Designing a helical minibinder against a Bacteroidota acyltransferase

The site on this Bacteroidota acyltransferase poses a problem of mixed chemistry. Its helices expose aliphatic and aromatic side chains interspersed with lysines and an arginine, and the adjoining loops add serine, histidine and more lysine. A binder has to bury the greasy surface without stranding the polar groups around it. All structures and binding outcomes here come from computation, and none has been measured.

Target sequence: MIINKAIHYYSSYNINDFIRKCIFKLLQLKSTYTTRFFKKIYYFKNSHIILGRNVRTEGFTPHIQVGNKTNIYDNCIFVISSHNAKLSIGVHCVLSYGVLVACHEEISIGDNVLIGEYSSIRDTTHNYSDLSVPMMFSGDSSKKISIHSDVWIGRGCIILPGTTIQKGAVIGANSVVSGNIESYGIYAGSPARLIKKRSEQK

Starting binder: MSKFDKEILEEIDKIYKEIEELFEDVENGKLPKKEAEKKFESLTDRAFKLHEEAFGMSDEGLEEFQKKFFKALFLLMVIVIMIDEM

Predicted starting complex, target first:
């Protein structure tokens, strides 16, 4: 009944103008919850996630996709530094406090991934092999990062460009990670090395 | 369906009914613009806060909640334009 009256009222407007005006007015409320809702949809393409306080996005957004029930804690930072960058995060992930994700080319994170506070995932680095040019002016390189499902990355880890972390792997706190991290492997250190494999225990 | 799911679904139904009441009050000219704005702000805040609380629902409960929430959001969007035009 009421909904039918509202539909009739709405139908007298151009749909794009109506939606733009409504969002503008709702954001003028300066409500924390309202602002977070639209931030979730605009930057992360999903309202069914949790965003903590002071979550920042920079660069070419909205190239970020995040699956349902992923929880992004306070102070996480997302940097999308190219028009064609692809950043995807699956369902039921936790990015703990202050996690940095900096994507120039591609970073894929699977489902059920746990990323400990203040870890860094960056697919770019400065070039340094030309000794005749200051590194500030040598440009950057990028290599895809793939983090498969059921991965646990400890706090304070640095995930380097080109890293693949296979399903079920565990990365100990404060590790520097590169290369291929084997399925169900437990790695730690700087640089990270295989410590042991997880085992199915009954 | 869990007790938590039921509580969230009951609360969005309550909020939706209050939004309908606000729609009628604004449509019929029963409220000064500032009073309508105050009620709109309160209902909007409650609805979006509840949306965040729904994170903990089962998948089944969340699907039902989403249908109700987007109906409520649509009414709020119409109401805010109606108030703006007062």
């Amino acid at each position: 009944m009421i909904i039918n009256k509202a539909i009739h009222y709405y139908s007298s407007y151009n749909i794009n103008d109506f939606i733009r005006k409504c969002i503008f007015k709702l954001l003028q409320l300066k409500s924390t919850y309202t602002t977070r809702f639209f931030k979730k949809i605009y930057y992360f393409k999903n309202s069914h996630i949790i965003l903590g306080r002071n979550v920042r996005t920079e660069g070419f957004t909205p190239h970020i996709q995040v699956g349902n029930k992923t929880n992004i804690y306070d102070n996480c930072i997302f940097v999308i530094s190219s028009h064609n960058a692809k950043l995807s995060i699956g369902v039921h992930c936790v990015l703990s406090y202050g996690v940095l994700v900096a994507c120039h080319e591609e970073i894929s994170i699977g489902d059920n991934v746990l990323i400990g506070e203040y870890s860094s995932i960056r697919d770019t680095t400065h070039n340094y092999s030309d000794l005749s040019v200051p590194m500030m002016f040598s440009g950057d390189s990028s290599k895809k990062i793939s983090i498969h499902s059921d991965v646990w990355i400890g706090r304070g880890c640095i995930i380097l460009p080109g890293t693949t972390i296979q399903k079920g792997a565990v990365i100990g706190a404060n590790s520097v990670v590169s290369g291929n991290i084997e399925s169900y492997g437990i790695y730690a250190g700087s640089p990270a090395r295989l410590i042991k494999k997880r085992s199915e225990q009954k | 369906m869990s007790k938590f799911d039921k509580e969230i679904l009951e609360e969005i139904d309550k909020i939706y009914k209050e939004i309908e009441e606000l729609f009628e009050d604004v449509e019929n000219g029963k409220l000064p613009k500032k009073e309508a704005e105050k009620k709109f702000e309160s209902l909007t805040d409650r609805a979006f806060k509840l949306h965040e609380e729904a994170f903990g629902m089962s998948d089944e409960g969340l699907e039902e909640f989403q249908k109700k929430f987007f109906k409520a959001l649509f009414l709020l969007m119409v109401i805010v334009i109606m108030i703006d035009e007062m």

The binder has three helices. Helix 1 lies against the target's N-terminus, helix 2 runs from target L26 past F37 to the loop around H48, and helix 3 returns toward target Y9 and F18. Each variant is made from, and compared with, the best design so far, called the template.

1. Binding is evaluated for E27D/I81Y, which is predicted to hurt it. Binder I81 sits among target Y9, Y13, F18, K21 and C22. Tyrosine adds a hydrogen bond to Y13 but loses Y9 and C22, perhaps because it is too large to seat there. The shorter D27 gives up its salt bridge to target K5, although binder E24 takes it over.

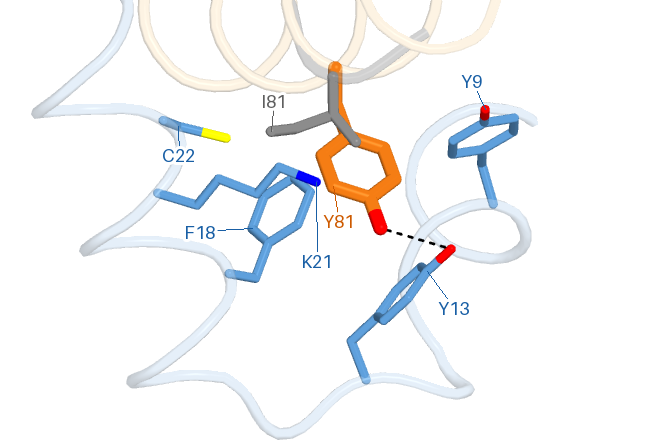
Binder I81Y beside target Y9, Y13, F18, K21 and C22, with the old side chain gray, the new one orange and target residues blue. Each close-up shows one of several predicted models, with close polar atoms joined by dashes; the discussion ignores those that don't recur across predictions.

2. Variant E41L/F48L, modelled against the target, shows a loss in affinity. Binder L41 still meets target L29, and L48 still meets target Y33, T34 and F37. The contacts therefore explain little, though leucine may fill this aromatic patch less fully than phenylalanine.

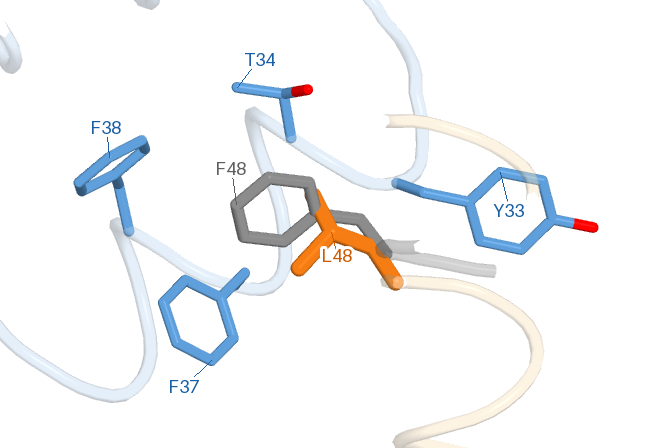
Binder F48L with target Y33, T34, F37 and F38.

3. Our model suggests that G56Y/I81H enhances recognition of the target. Binder H81 keeps all the isoleucine's neighbours and adds a hydrogen bond to target Y9, as suits a compact polar ring among tyrosines. Y56 only grazes target I50, while the backbone of binder F55 gains a hydrogen bond to target H48. Either mutation could be responsible, and both enter the template.

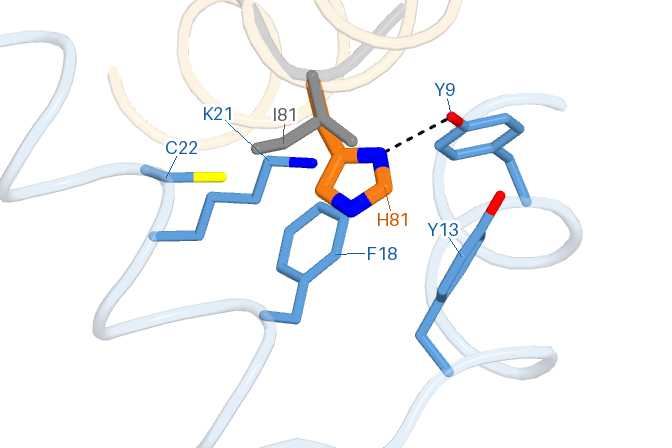
Binder I81H with target Y9, Y13, F18, K21 and C22.

4. Y16L/F69L is predicted to hurt binding. Binder Y16 only brushes target I3, and leucine makes no lasting contact. Binder L69 still rests against target F37, but without a ring to pair with it. That may matter, as may changes in the binder's own core, but the contacts give no clear cause. The template stands.

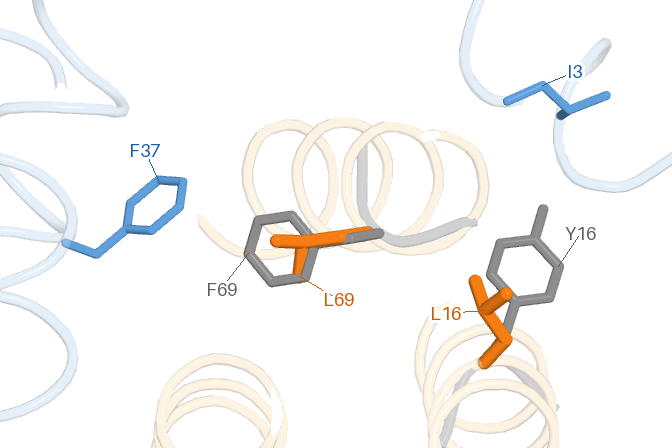
Binder F69L and Y16L with target I3 and F37.

5. Variant E27D/E52Y gives a computed loss in affinity. Binder E52 lies against target Y33 and forms a salt bridge with R36. Tyrosine keeps the first contact but cannot supply the charge, a plausible cost beside a basic residue. Target K5 again passes from binder position 27 to E24.

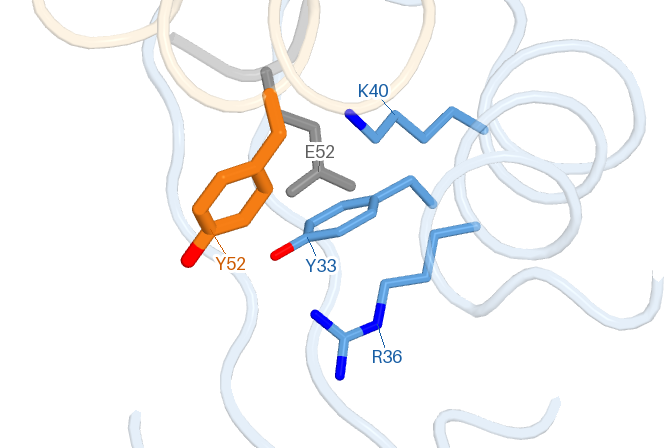
Binder E52Y with target Y33, R36 and K40.

6. Our model suggests that F40L/F55Y hinders recognition. Binder F40 spans target L26 and L29, whereas leucine reaches only L29. Y55 gains a hydrogen bond to the backbone of target K69 but loses both the packing and the backbone hydrogen bond with target H48. Either retreat could account for the result.

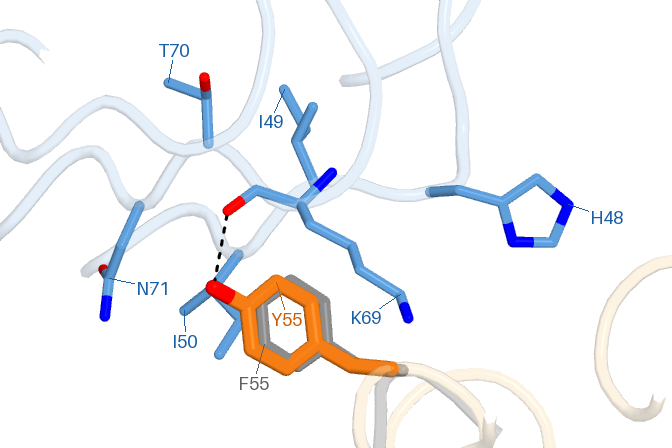
Binder F55Y with target H48, I49, I50, K69, T70 and N71.

7. F55T/M77F is predicted to neither help nor hurt binding appreciably. Binder T55 gives up target I49 and K69 but hydrogen-bonds to H48, and binder H51 and Y56 close in on the same loop. F77 keeps target C22 and trades I19 for L26. The mutations may both be neutral or may cancel, and neither is kept.

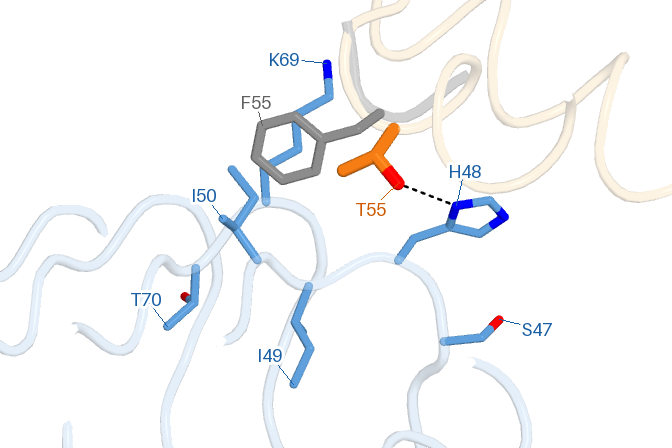
Binder F55T with target S47, H48, I49, I50, K69 and T70.

8. Variant F48Q/L62T shows a loss in modelled affinity. Binder Q48 still reaches target Y33, T34 and F37 but no longer F38, and it puts an amide on a largely nonpolar patch, where shedding water is probably costly. T62 stays against target H48 and adds a hydrogen bond to target K69, yet the pair falls short of the template.

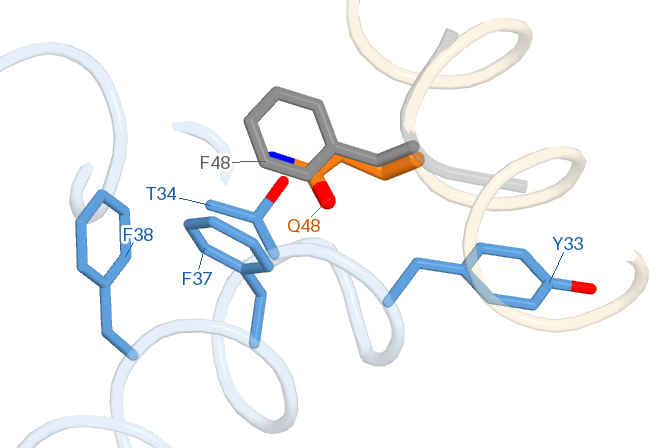
Binder F48Q with target Y33, T34, F37 and F38.

9. The model suggests that E24N/V78W hinders recognition. Binder N24 keeps its contact with target I2. W78 adds target Y10 and Y13 to the valine's A6, Y9 and F18, but binder H81 loses its hydrogen bond to Y9 and M77 loses target I19. The indole may gain its contacts by crowding its neighbours.

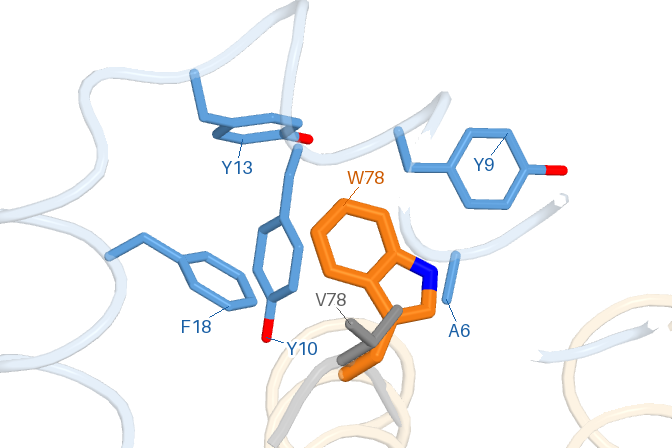
Binder V78W with target A6, Y9, Y10, Y13 and F18.

10. E52L/F74I is predicted to hurt binding severely. Binder F74 lies across I3, A6, I7 and Y10 of the target's first helix, and isoleucine retains only I3. L52 touches target Y33, R36 and I50 but forfeits the salt bridge to R36. A broad hydrophobic contact and a charge pair disappear together, so their shares of the loss cannot be separated.

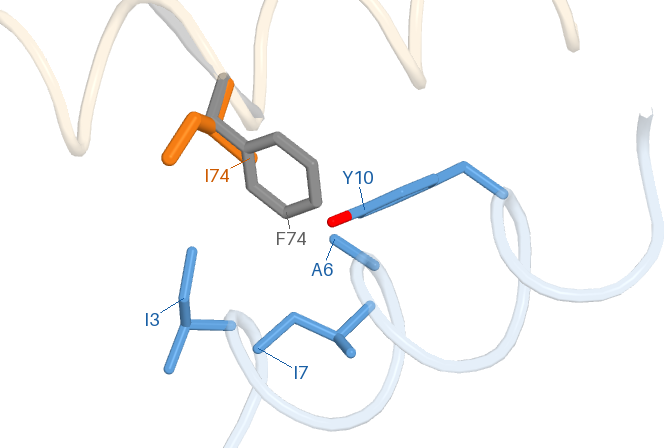
Binder F74I with target I3, A6, I7 and Y10.

11. For variant Y16Q/F40E, the calculation gives a loss in affinity. Binder Q16 loses the tyrosine's marginal contact with target I3. Binder E40 leaves target L29 and scarcely reaches L26. A carboxylate is a poor partner for two leucines, and as in variant 6, the loss coincides with leaving that pair less covered.

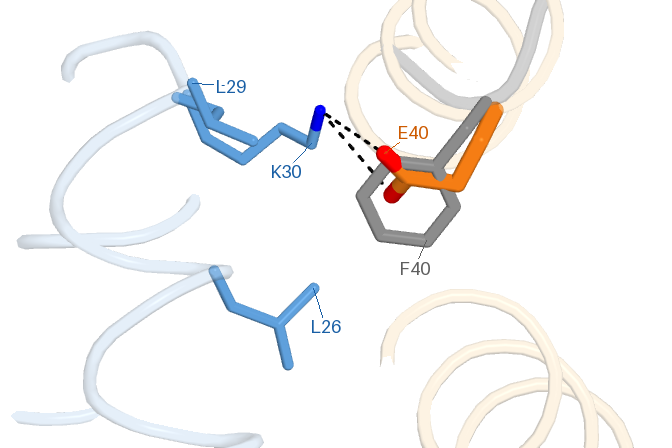
Binder F40E with target L26, L29 and K30.

12. Our model suggests that F23D/E27Q hinders recognition. Binder F23 covers target I2, K5 and A6. Aspartate replaces this with a salt bridge to K5, which the neutral Q27 has relinquished. Binder E20 and E24 also come off I2, suggesting that the ring helps hold helix 1 against the target in a way an exposed charge pair cannot.

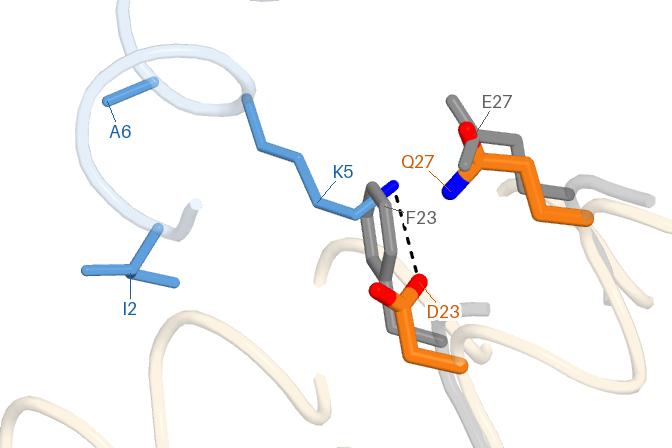
Binder F23D and E27Q with target I2, K5 and A6.

13. D59N/Q66N has essentially no predicted effect on binding. Binder N59 loses the salt bridge to target K69. The shorter N66 packs against and hydrogen-bonds to target H48, which the glutamine hardly reaches in this template. The gain may offset the loss, and the template is unchanged.

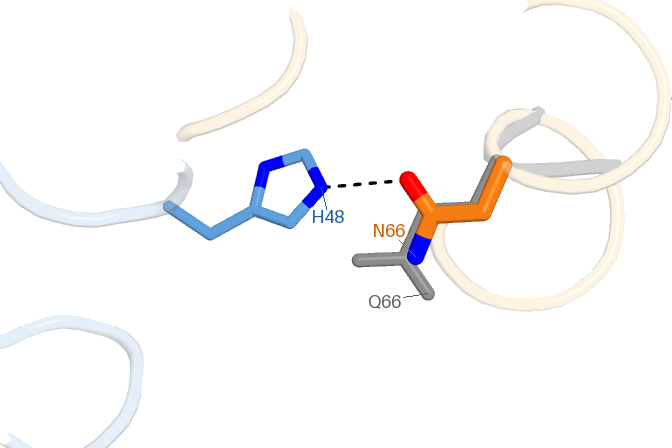
Binder Q66N with target H48.

14. Variant E20W/F48Q shows a large loss in predicted affinity. The model cannot place this binder reliably, so there are no new contacts to interpret. In the template, binder E20 touches target I2, and F48 covers target Y33, T34, F37 and F38. F48Q also appears in the milder loss of variant 8, so the bulky W20 may compound the damage.

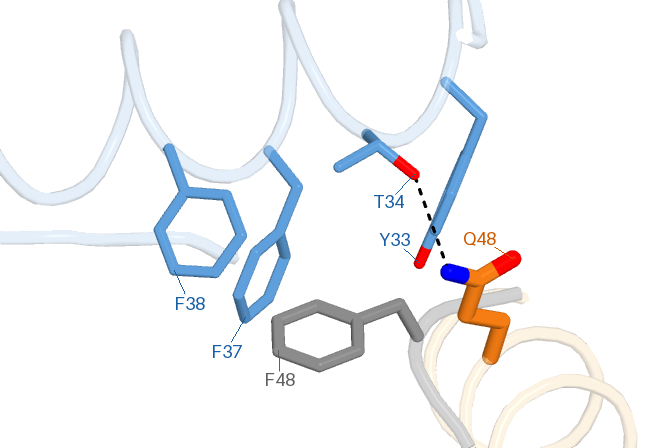
Binder F48Q with target Y33, T34, F37 and F38.

15. Our model suggests that D45E/F55T enhances recognition. Binder E45 keeps the aspartate's contacts, a hydrogen bond to target S31 and packing against Y33. T55 hydrogen-bonds to target H48 and touches I50 and K69, while binder H51 gains a hydrogen bond to H48 and Y56 settles onto I50. A small side chain seems to let its neighbours approach the loop. A similar rearrangement brings no gain in variant 7, however, so threonine alone cannot take the credit. Both mutations join the template.

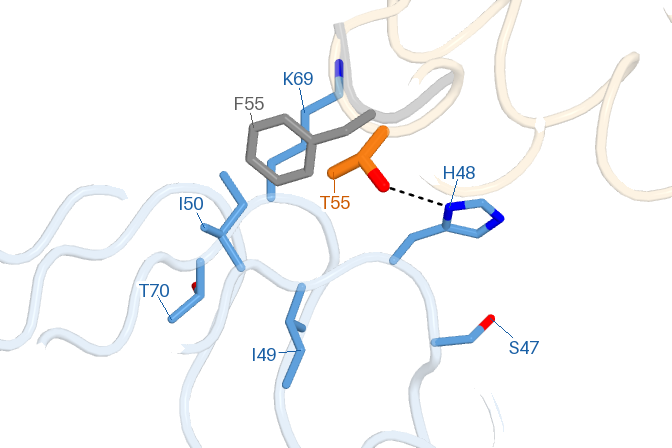
Binder F55T with target S47, H48, I49, I50, K69 and T70.

16. T55Y/H81V is predicted to hurt binding. As in variant 6, binder Y55 bonds to the backbone of target K69 and abandons H48, and here binder Y56 also loses target I50. V81 stays against target Y9, Y13 and F18 but loses C22 and the hydrogen bond to Y9. Both ends of the interface plausibly suffer.

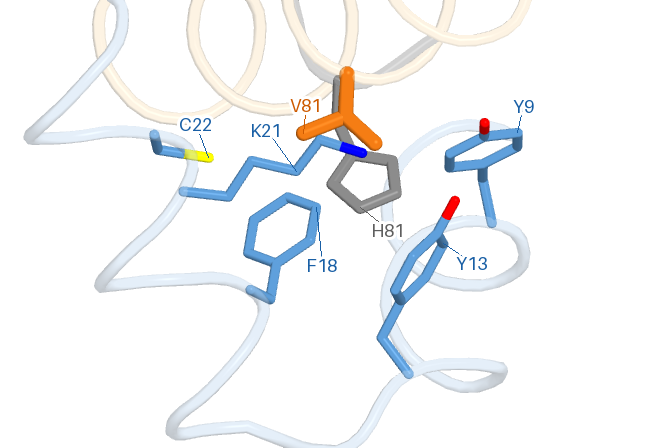
Binder H81V with target Y9, Y13, F18, K21 and C22.

17. Variant E27D/Q66D shows a gain in computed affinity. Binder D66 adds a hydrogen bond to target H48, and a carboxylate is a good acceptor for an imidazole. D27 again leaves target K5 to binder E24, and binder E52 gains a salt bridge to target K40. Since E27D also occurs in two weaker variants, D66 is the likelier contributor, though it is never tested alone. Both are carried forward.

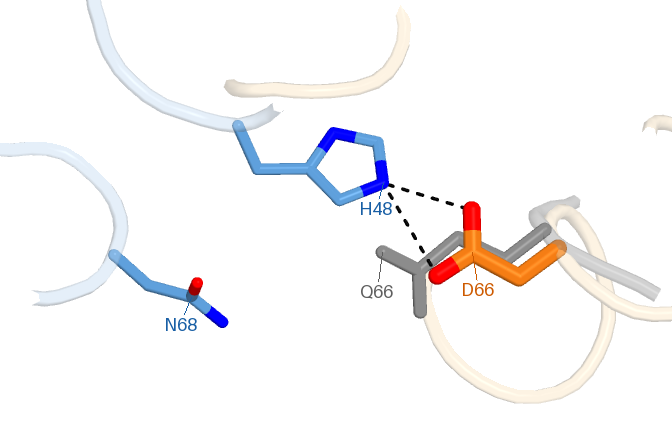
Binder Q66D with target H48 and N68.

18. The model suggests that F74N/H81F hinders recognition. Binder N74 trades the ring's packing along the target's first helix for a backbone hydrogen bond with target Y10. F81 keeps target Y13 and F18 but loses C22 and Y9, hydrogen bond included. Losses at both positions probably contribute, and the template is retained.

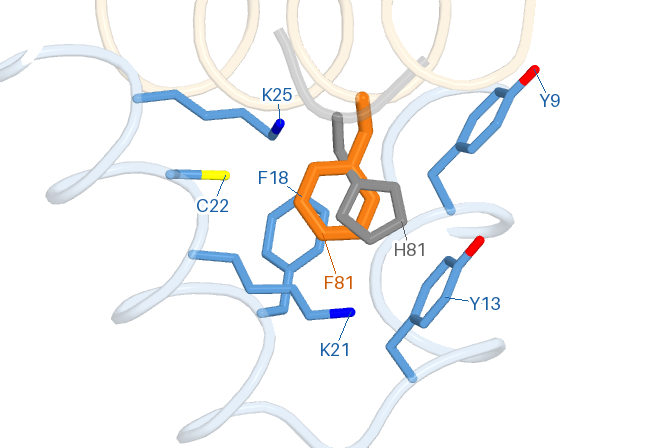
Binder H81F with target Y9, Y13, F18, K21, C22 and K25.

The best design is variant 17, which carries E27D/D45E/F55T/G56Y/Q66D/I81H. It is predicted to bind far better than the starting binder, and its interface is modelled with confidence.

Final binder: MSKFDKEILEEIDKIYKEIEELFEDVDNGKLPKKEAEKKFESLTERAFKLHEEATYMSDEGLEEFDKKFFKALFLLMVIVHMIDEM

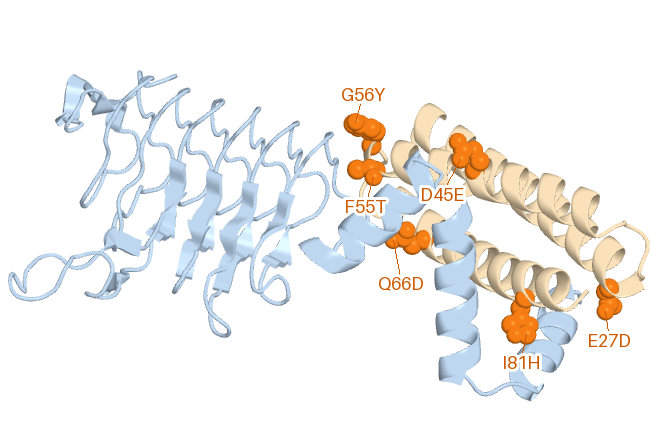
The final complex, with the target pale blue, the binder pale orange and side chains that differ from the start as orange spheres.

Because the mutations come in pairs, the preferences of single positions are inferences. The predictions favor keeping phenylalanines over the target's hydrophobic patches: binder F23 on target I2 and A6, F40 on L26 and L29, F48 on Y33 through F37, F69 on F37, and F74 on I3 through Y10. Every variant that replaces one with an aliphatic or polar residue fares worse.

Where the target turns polar, the predictions favor compact hydrogen-bonding side chains. Binder H81 bonds to target Y9 while keeping contact with F18 and C22, which tyrosine, valine and phenylalanine do not manage. Around target H48, the favored set is binder T55 and D66, with Y56 on the nearby I50. Acids suit the basic rim, especially binder E52 beside target R36 and K40. Binder E24 pairs with target K5, and D84 and E85 with target K21, although those last two positions are untested.

The predictions argue against extra bulk at binder 78, tyrosine at 55, removing the charge at 52, and trading broad nonpolar packing for an isolated hydrogen bond or salt bridge.